Side-chain replacements in a minibinder against ribosomal protein uL22

The target was uL22, a protein of the large ribosomal subunit, from a Planctomycetota bacterium. Its site spanned helices and adjoining loops, mixing charged and polar residues with a few hydrophobic ones.

Target sequence: MEFRASHRYARMAVRKARRVIDQVRGKTVNQALDTLDNDRHRAARSIAKVLRSAVANALQNPGVRPNRLVVSEAYCNEGPVLQKRMRFRPSSMGRALPFRRRTCHIHIKIQDPELRDAASPVEPVESATTPETNDS

Starting sequence of the 93-residue minibinder: DEDDPEDEESRLELRNMSDEELLLELKLTIAAMKLREKSMKMFNEIEEKLDENDDEIWDEVFKERSELAEILRPYQSNFYKYILEEIKRRENQ

Here is the predicted structure of the unmutated complex.
Amino acid sequence: MEFRASHRYARMAVRKARRVIDQVRGKTVNQALDTLDNDRHRAARSIAKVLRSAVANALQNPGVRPNRLVVSEAYCNEGPVLQKRMRFRPSSMGRALPFRRRTCHIHIKIQDPELRDAASPVEPVESATTPETNDS
Amino acid sequence: DEDDPEDEESRLELRNMSDEELLLELKLTIAAMKLREKSMKMFNEIEEKLDENDDEIWDEVFKERSELAEILRPYQSNFYKYILEEIKRRENQ
């Protein structure tokens, strides 16, 4: 059973976000949150919020417990560049300098491997994220 | 890209503190780091004892754990590193 959350148009460069989010892939949710909460970078706060949203989605399902959840996917995609210009004057004063705001999209998927094992497949049809059973 | 503006902003903030302010910031950071560590251990122990059939208590405990993490966020261990760097810089003057 898998759960996901995303945050689109995060106001940060994808390279900064990737440095942070790569640290959480494969960890348990509690380990990942500990890592992110110890990181002061703005990306860590945003990624932690996305991860917490994924956990909240998972907890809406009976029997799902956060201490068993594992971060199965965690990645960032580049988003559009937002551009703002300062006004400039035609006289001898300084030129308007464009500044750019990079964005990215944060995607996190978590899963509960213990719940799937304990329940036995209730539905014989699986998604690609089923850990071991590949009879499809 | 070469320089992380967030890191440089943090160093400038610390550099503008008096010696007394910097020492206070260090003490507060150490106390909060210890509190966060104890908080994490406490929640891990609570989760080991929770009723697996009580969905409401698991949701509540996760919410409280998350709220405490946000309260403690300003006192992260990465800021501790920058405080130590600034102290060392002043000692080398």
């Amino acid at each position: 059973m898998e759960f996901r959350a995303s945050h689109r148009y995060a106001r940060m460069a994808v390279r900064k976000a990737r440095r942070v989010i790569d640290q959480v892939r494969g960890k348990t949710v509690n380990q990942a949150l500990d890592t992110l909460d110890n990181d002061r970078h703005r990306a860590a706060r945003s990624i932690a919020k996305v991860l917490r949203s994924a956990v909240a989605n998972a907890l809406q399902n009976p029997g799902v417990r956060p201490n068993r959840l594992v971060v199965s996917e965690a990645y960032c995609n580049e988003g559009p560049v937002l551009q703002k210009r300062m006004r400039f004057r035609p006289s001898s004063m300084g030129r308007a300098l464009p500044f750019r705001r990079r964005t990215c999209h944060i995607h996190i998927k978590i899963q509960d491997p213990e719940l799937r094992d304990a329940a036995s497949p209730v539905e014989p049809v699986e998604s690609a994220t089923t850990p071991e059973t590949n009879d499809s | 890209d070469e320089d992380d503006p967030e890191d440089e902003e943090s160093r400038l903030e610390l550099r503008n503190m008096s010696d007394e302010e910097l020492l206070l910031e260090l003490k507060l950071t150490i106390a909060a780091m210890k509190l966060r560590e104890k908080s994490m251990k406490m929640f891990n122990e609570i989760e080991e004892k929770l009723d697996e059939n009580d969905d409401e208590i698991w949701d509540e405990v996760f919410k409280e754990r998350s709220e405490l993490a946000e309260i403690l966020r300003p006192y992260q261990s990465n800021f501790y590193k920058y405080i130590l760097e600034e102290i060392k810089r002043r000692e080398n003057q």

All structures and binding effects described here were predicted by computation, and none was measured. Each trial was made from the best design so far, called the baseline, and compared with it.

Trial 1 made the replacement W58K, which was predicted to diminish binding greatly. In binder helix 3, W58 had rested against target R65, P66 and N67, whereas the variant could not be placed reliably on the target. Losing a broad ring and bringing a positive charge near an arginine may both have hurt in this setting.

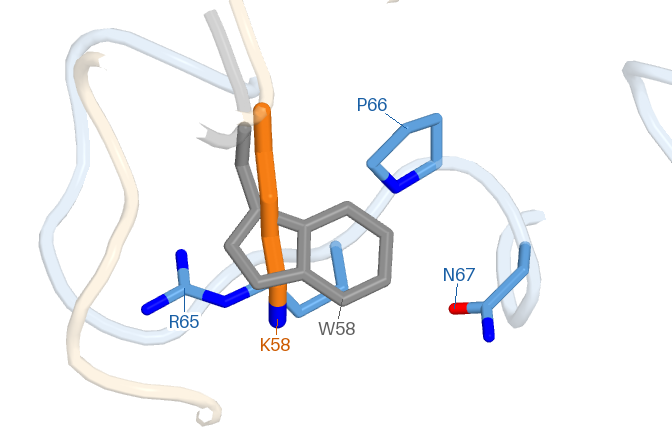
W58K, laid onto the earlier pose near target R65, P66 and N67, with the old side chain gray, the new one orange and target residues blue. The close-ups each come from a single predicted structure, whose polar contacts are dashed; some don't hold up in repeat predictions, and the text doesn't count them.

Trial 2, E6D+W58F, underperformed in silico. E6, in binder helix 1, had lain against target H41 and R42, forming both a salt bridge with R42 and a hydrogen bond to its backbone. Both replacements kept their chemical class but were smaller, so reach may have mattered. The complex was uncertain, and the two effects could not be separated.

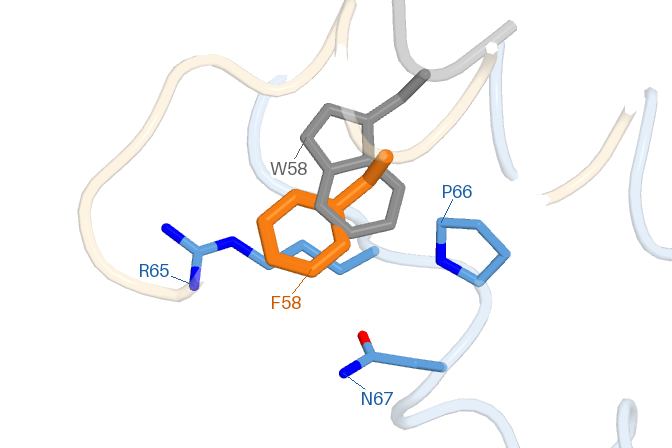
W58F beside target R65, P66 and N67.

In trial 3, E6M+R36L, predicted affinity was far lower. Methionine could not reproduce the salt bridge from binder E6, and leucine in helix 2 could not keep the hydrogen bond from binder R36 to target N38. No dependable pose emerged. Hydrophobic groups probably suited these polar partners poorly, though neither replacement was tested alone.

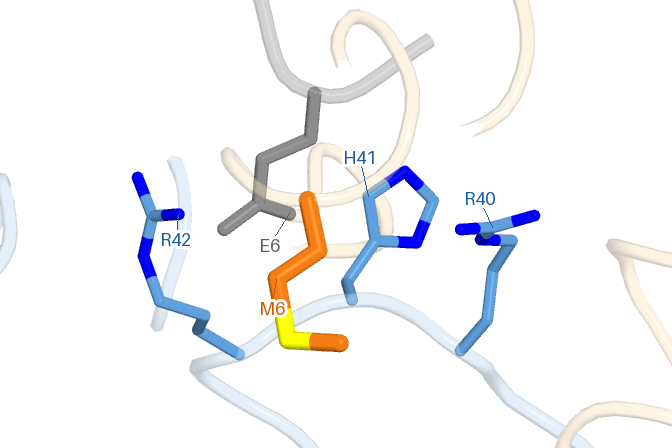
E6M, laid onto the earlier pose near target R40, H41 and R42.

Trial 4 tested E6A alone, and it was predicted to diminish binding. Alanine lacked the length and charge with which glutamate had engaged target R42, and the binder's placement became uncertain. This suggested that binder E6 contributed in its own right.

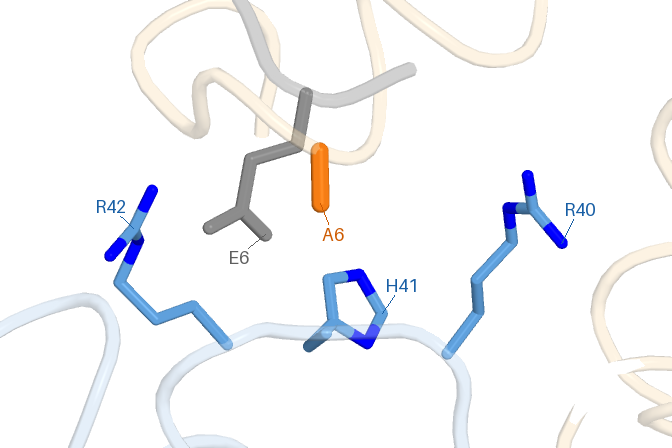
E6A beside target R40, H41 and R42.

Trial 5, A69N, underperformed by a wide margin in silico. A69, in binder helix 3, had only grazed target D37 and R52, so lost contacts explained little. A larger polar group may have been hard to accommodate there, but no trustworthy pose was available to confirm it.

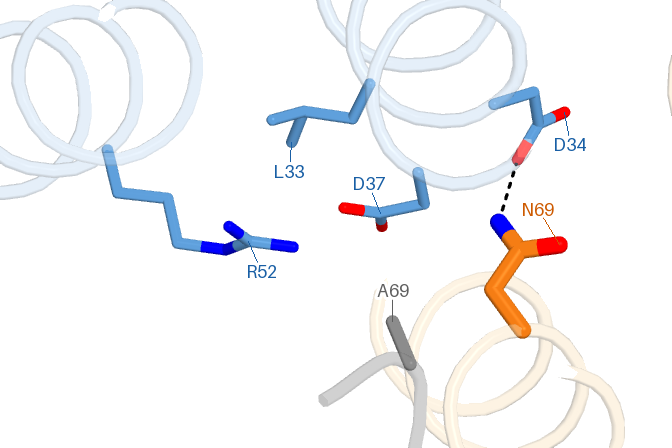
A69N among target L33, D34, D37 and R52.

Trial 6, F79W, was predicted to boost binding. Both rings, in binder helix 4, lay against target R40, and the larger indole plausibly offered arginine a better surface. Elsewhere, hydrogen bonds appeared from binder R73 to the target L36 backbone, and from the backbones of binder P74 and S77 to target R40 and N38, respectively. Binder R36 lost its bond to target N38. F79W entered the baseline.

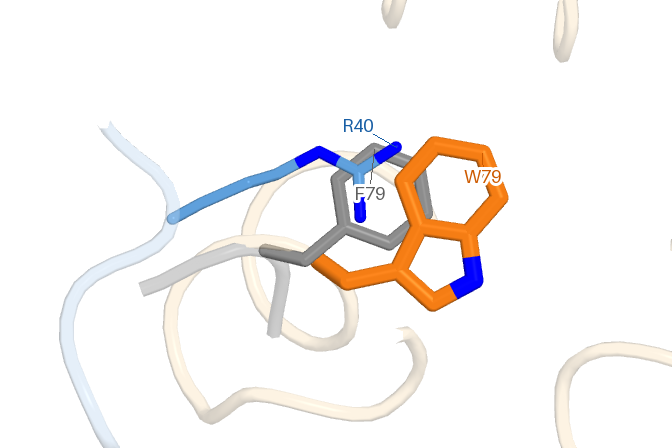
F79W beside target R40.

Trial 7, L84F, left predicted affinity about the same. Neither side chain at this helix 4 position made lasting contact with the target, which probably explained the indifference. Binder N78 gained contact and a hydrogen bond with target D39, without evident benefit, and L84F was not kept.

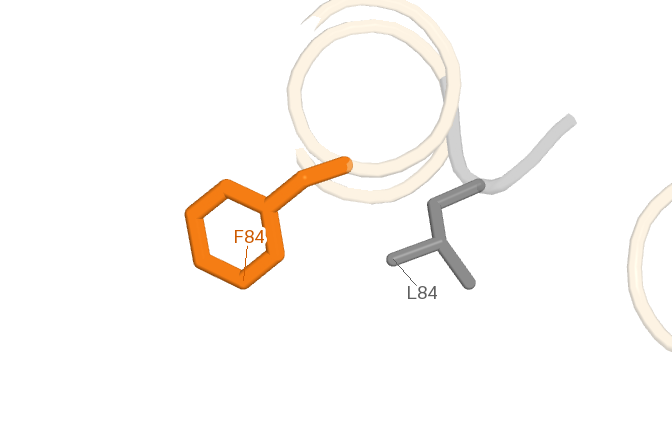
L84F, with no target residue close enough to be drawn.

With R73V+S77G in trial 8, predicted affinity was much lower. R73, in binder helix 3, had formed a salt bridge with target D37 and hydrogen bonds to the backbones of target L36, D39 and H41, while lying against target R45 despite their like charges. S77, in helix 4, had hydrogen-bonded to target N38. Valine could not supply the arginine's network, and glycine may have loosened the helix. The variant had no reliable pose, and the cost could not be divided between the replacements.

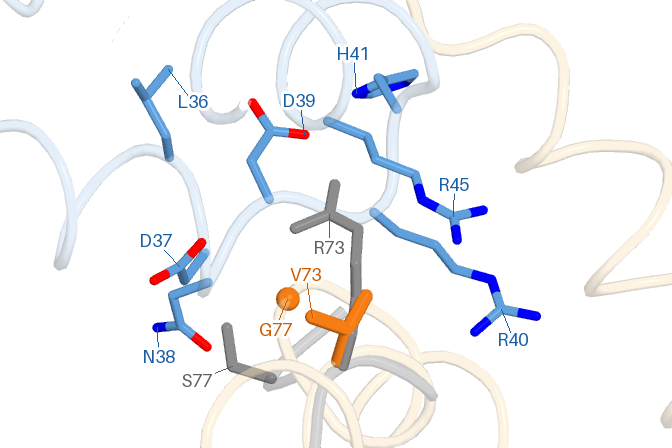
R73V+S77G, laid onto the earlier pose near target L36 through H41 and R45.

Trial 9, A69Q+N78S, was predicted to diminish binding sharply. In the baseline, binder A69 sat against target D37, and binder N78, in helix 4, against target R40. The new arrangement was uncertain. Crowding at position 69 would fit the A69N result, but shortening N78 could also have contributed.

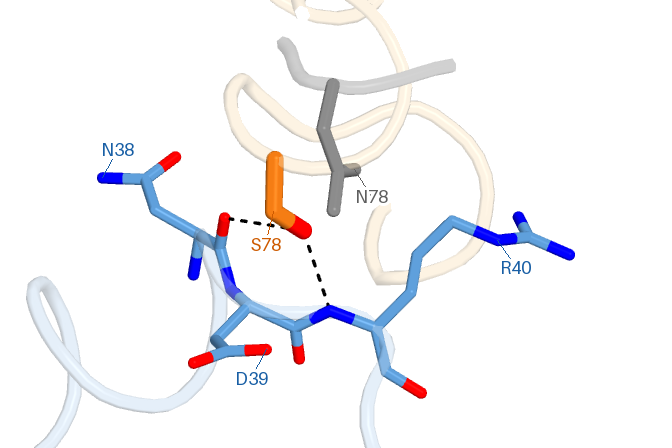
N78S beside target N38, D39 and R40.

Trial 10, P74I, heavily underperformed in silico. P74 lay in the loop between binder helices 3 and 4, its backbone hydrogen-bonded to target R40. Isoleucine has the same backbone carbonyl, yet the variant found no convincing placement. Proline's rigidity may have held the loop in a shape that suited the target.

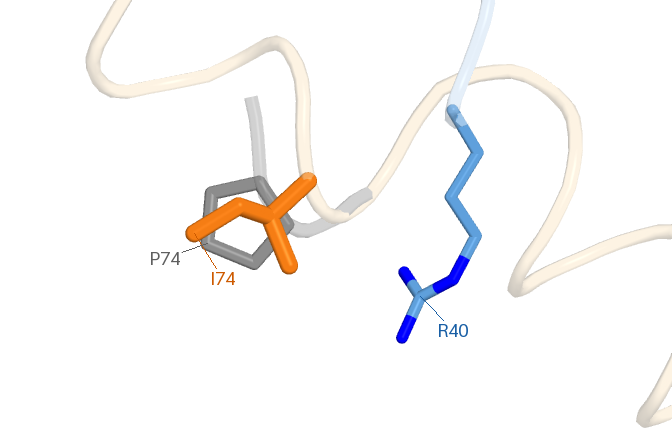
P74I, laid onto the earlier pose near target R40.

Trial 11, W58K+D59M, outperformed the baseline in silico. In place of tryptophan's contacts with target R65, P66 and N67, binder K58 lay along target L59 and hydrogen-bonded to the backbones of target N61 and V64. Next to it in helix 3, binder D59 had scarcely reached target L59, whereas methionine settled against target A56 and L59. Binder E47 gained contact with target P66 as binder F62 lost it, and the binder E48 backbone bonded to target R65.

Both replacements were carried forward, although W58K alone had fared very poorly in trial 1. A hydrophobic neighbor may have helped lysine reach the target's backbone carbonyls. However, D59M was never tested alone and the baseline now also held F79W, so neither replacement could claim the credit.

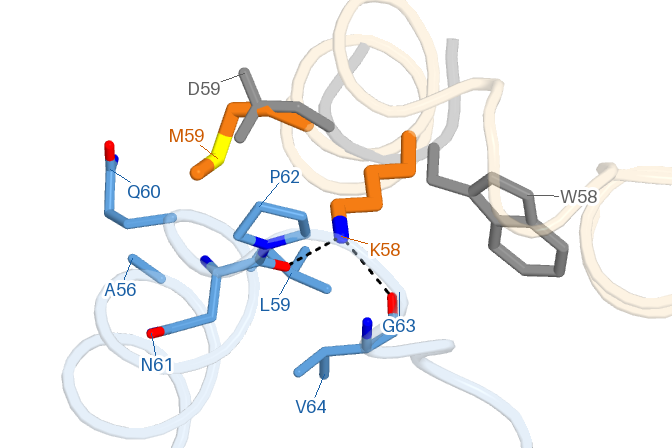
W58K+D59M near target A56 and L59 through V64.

In trial 12, M40S, predicted affinity was higher. Methionine in binder helix 2 had leaned against target D34, and serine hydrogen-bonded to it instead, a hydroxyl probably being the better partner for a carboxylate. Binder R36 lost its salt bridge to target D34, but binder E13 gained one with target R40. Binder F62 also reached target A56, and binder R65 bonded to target N30. M40S joined the baseline.

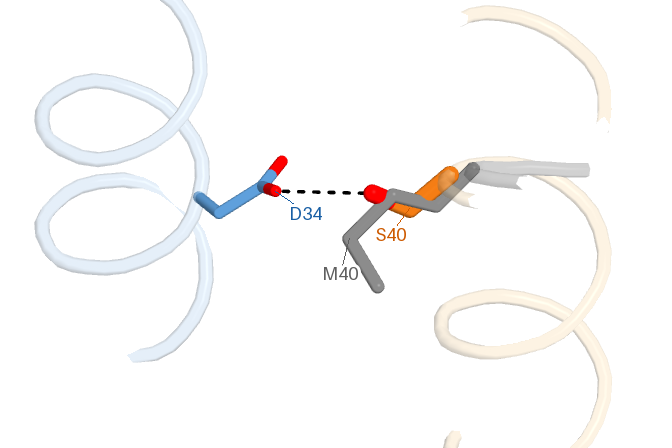
M40S beside target D34.

Trial 13, E48N+K58R, was predicted to diminish binding. Binder position 48, in helix 2, traded its backbone hydrogen bond with target R65 for a bond to target N67. Binder R58 touched target L59, R65 and P66, but lost lysine's bonds to the target backbone and brought its positive charge close to target R65. Those changes could explain the result, though E48N might have shared responsibility.

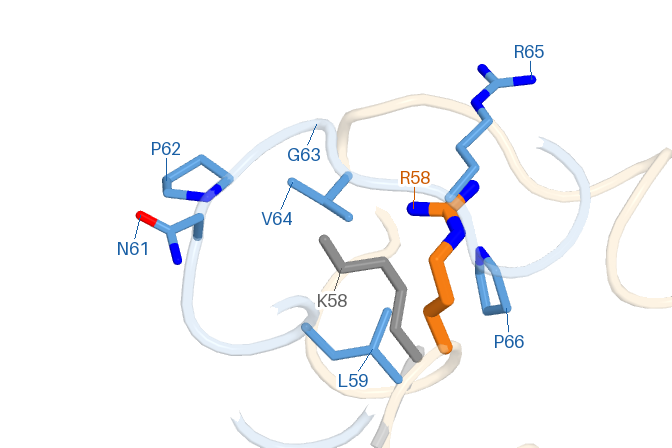
K58R near target L59 and N61 through P66.

Trial 14, Q76A, was predicted to boost binding. In the binder loop before helix 4, alanine kept glutamine's contacts with target N38, D39 and R40. Nearby, binder S77 exchanged one hydrogen bond with target N38 for another between their backbones, and binder N78 gained a bond to target H41. The smaller side chain may have let the loop seat better, even though binder E70 came near the like-charged target D37. Q76A was retained.

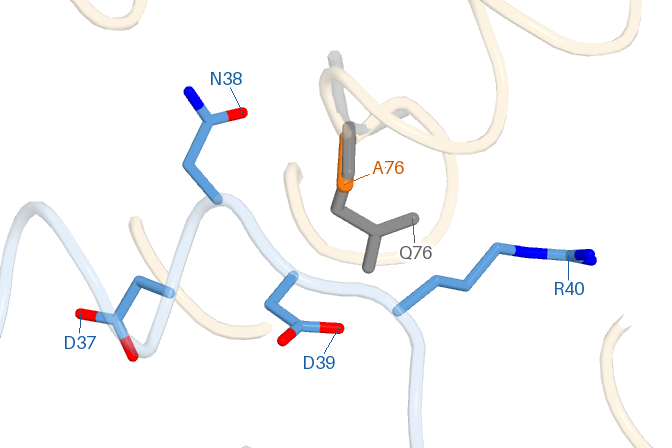
Q76A beside target D37, N38, D39 and R40.

Predicted affinity was lower with R65Y in trial 15. Binder R65, in helix 3, had touched and hydrogen-bonded to target N30 while forming a salt bridge with target D34. Tyrosine offered only a hydrogen bond to D34, and binder E48, E52 and N53 lost contacts with the target loop at G63 and R65. New interactions elsewhere, including a salt bridge from binder D1 to target R19, apparently did not compensate.

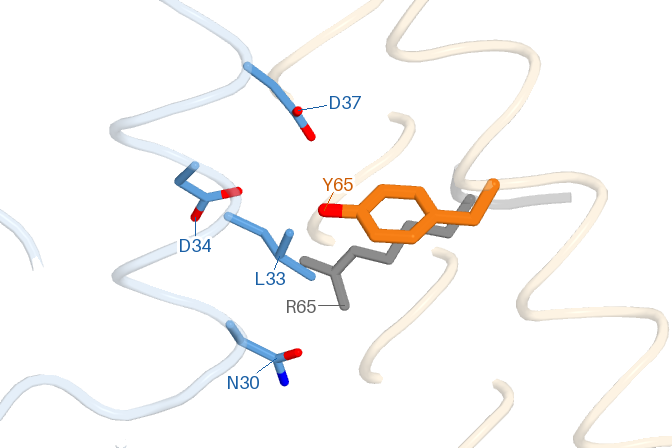
Binder R65Y near target N30, L33, D34 and D37.

Trial 16, R65P, underperformed in silico. Proline merely brushed target R52, giving up the interactions with target N30 and D34, and binder E52 lost its backbone bond to target G63 and its salt bridge to target R65. Proline may have strained the helix, but loss of arginine's charge and reach would fit both replacements at this position.

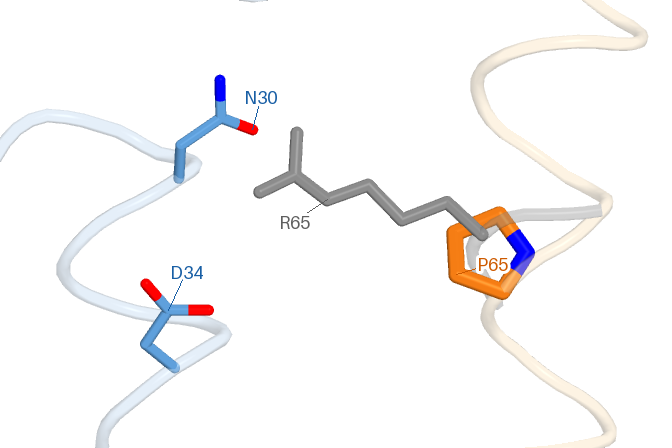
Binder R65P near target N30 and D34.

The best design overall was the baseline from trial 14, carrying M40S+W58K+D59M+Q76A+W79 in place of F79. It far outperformed the start in silico, and its interface was predicted with confidence.

Final sequence: DEDDPEDEESRLELRNMSDEELLLELKLTIAAMKLREKSSKMFNEIEEKLDENDDEIKMEVFKERSELAEILRPYASNWYKYILEEIKRRENQ

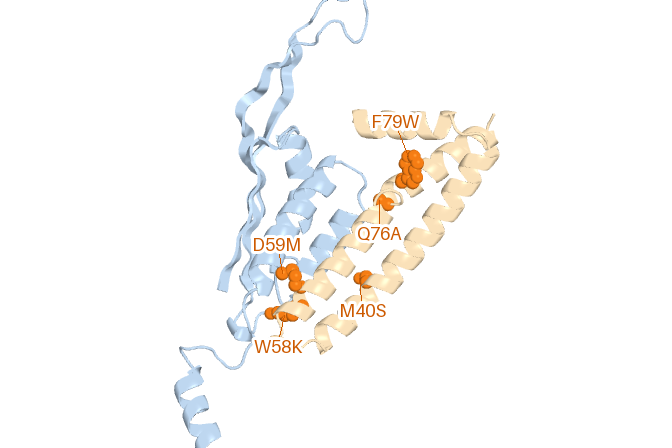
The whole final complex, with the target pale blue, the binder pale orange and side chains that differ from the start as orange spheres.

The predictions favored a binder that met this target's charges with long, oppositely charged side chains: binder E6 at target R42, binder R65 at target D34 and probably binder R73 at target D37. They also favored a small hydrogen-bond donor at binder position 40, facing target D34. Around target N38 to R40, the preferred binder residues were a rigid P74, a small A76 and a broad aromatic W79. At the target's hydrophobic A56 and L59 and the loop beyond, binder K58 and M59 were favored as a pair, alongside F62, which was never varied.

The predictions argued against shortening or neutralizing binder E6, placing larger polar residues at A69, or replacing binder R65 or P74. Losing R73 and putting arginine at position 58 were disfavored too, though only in paired trials. Lysine at 58 depended on its setting, and the predictions supported it only with M59 and W79 present.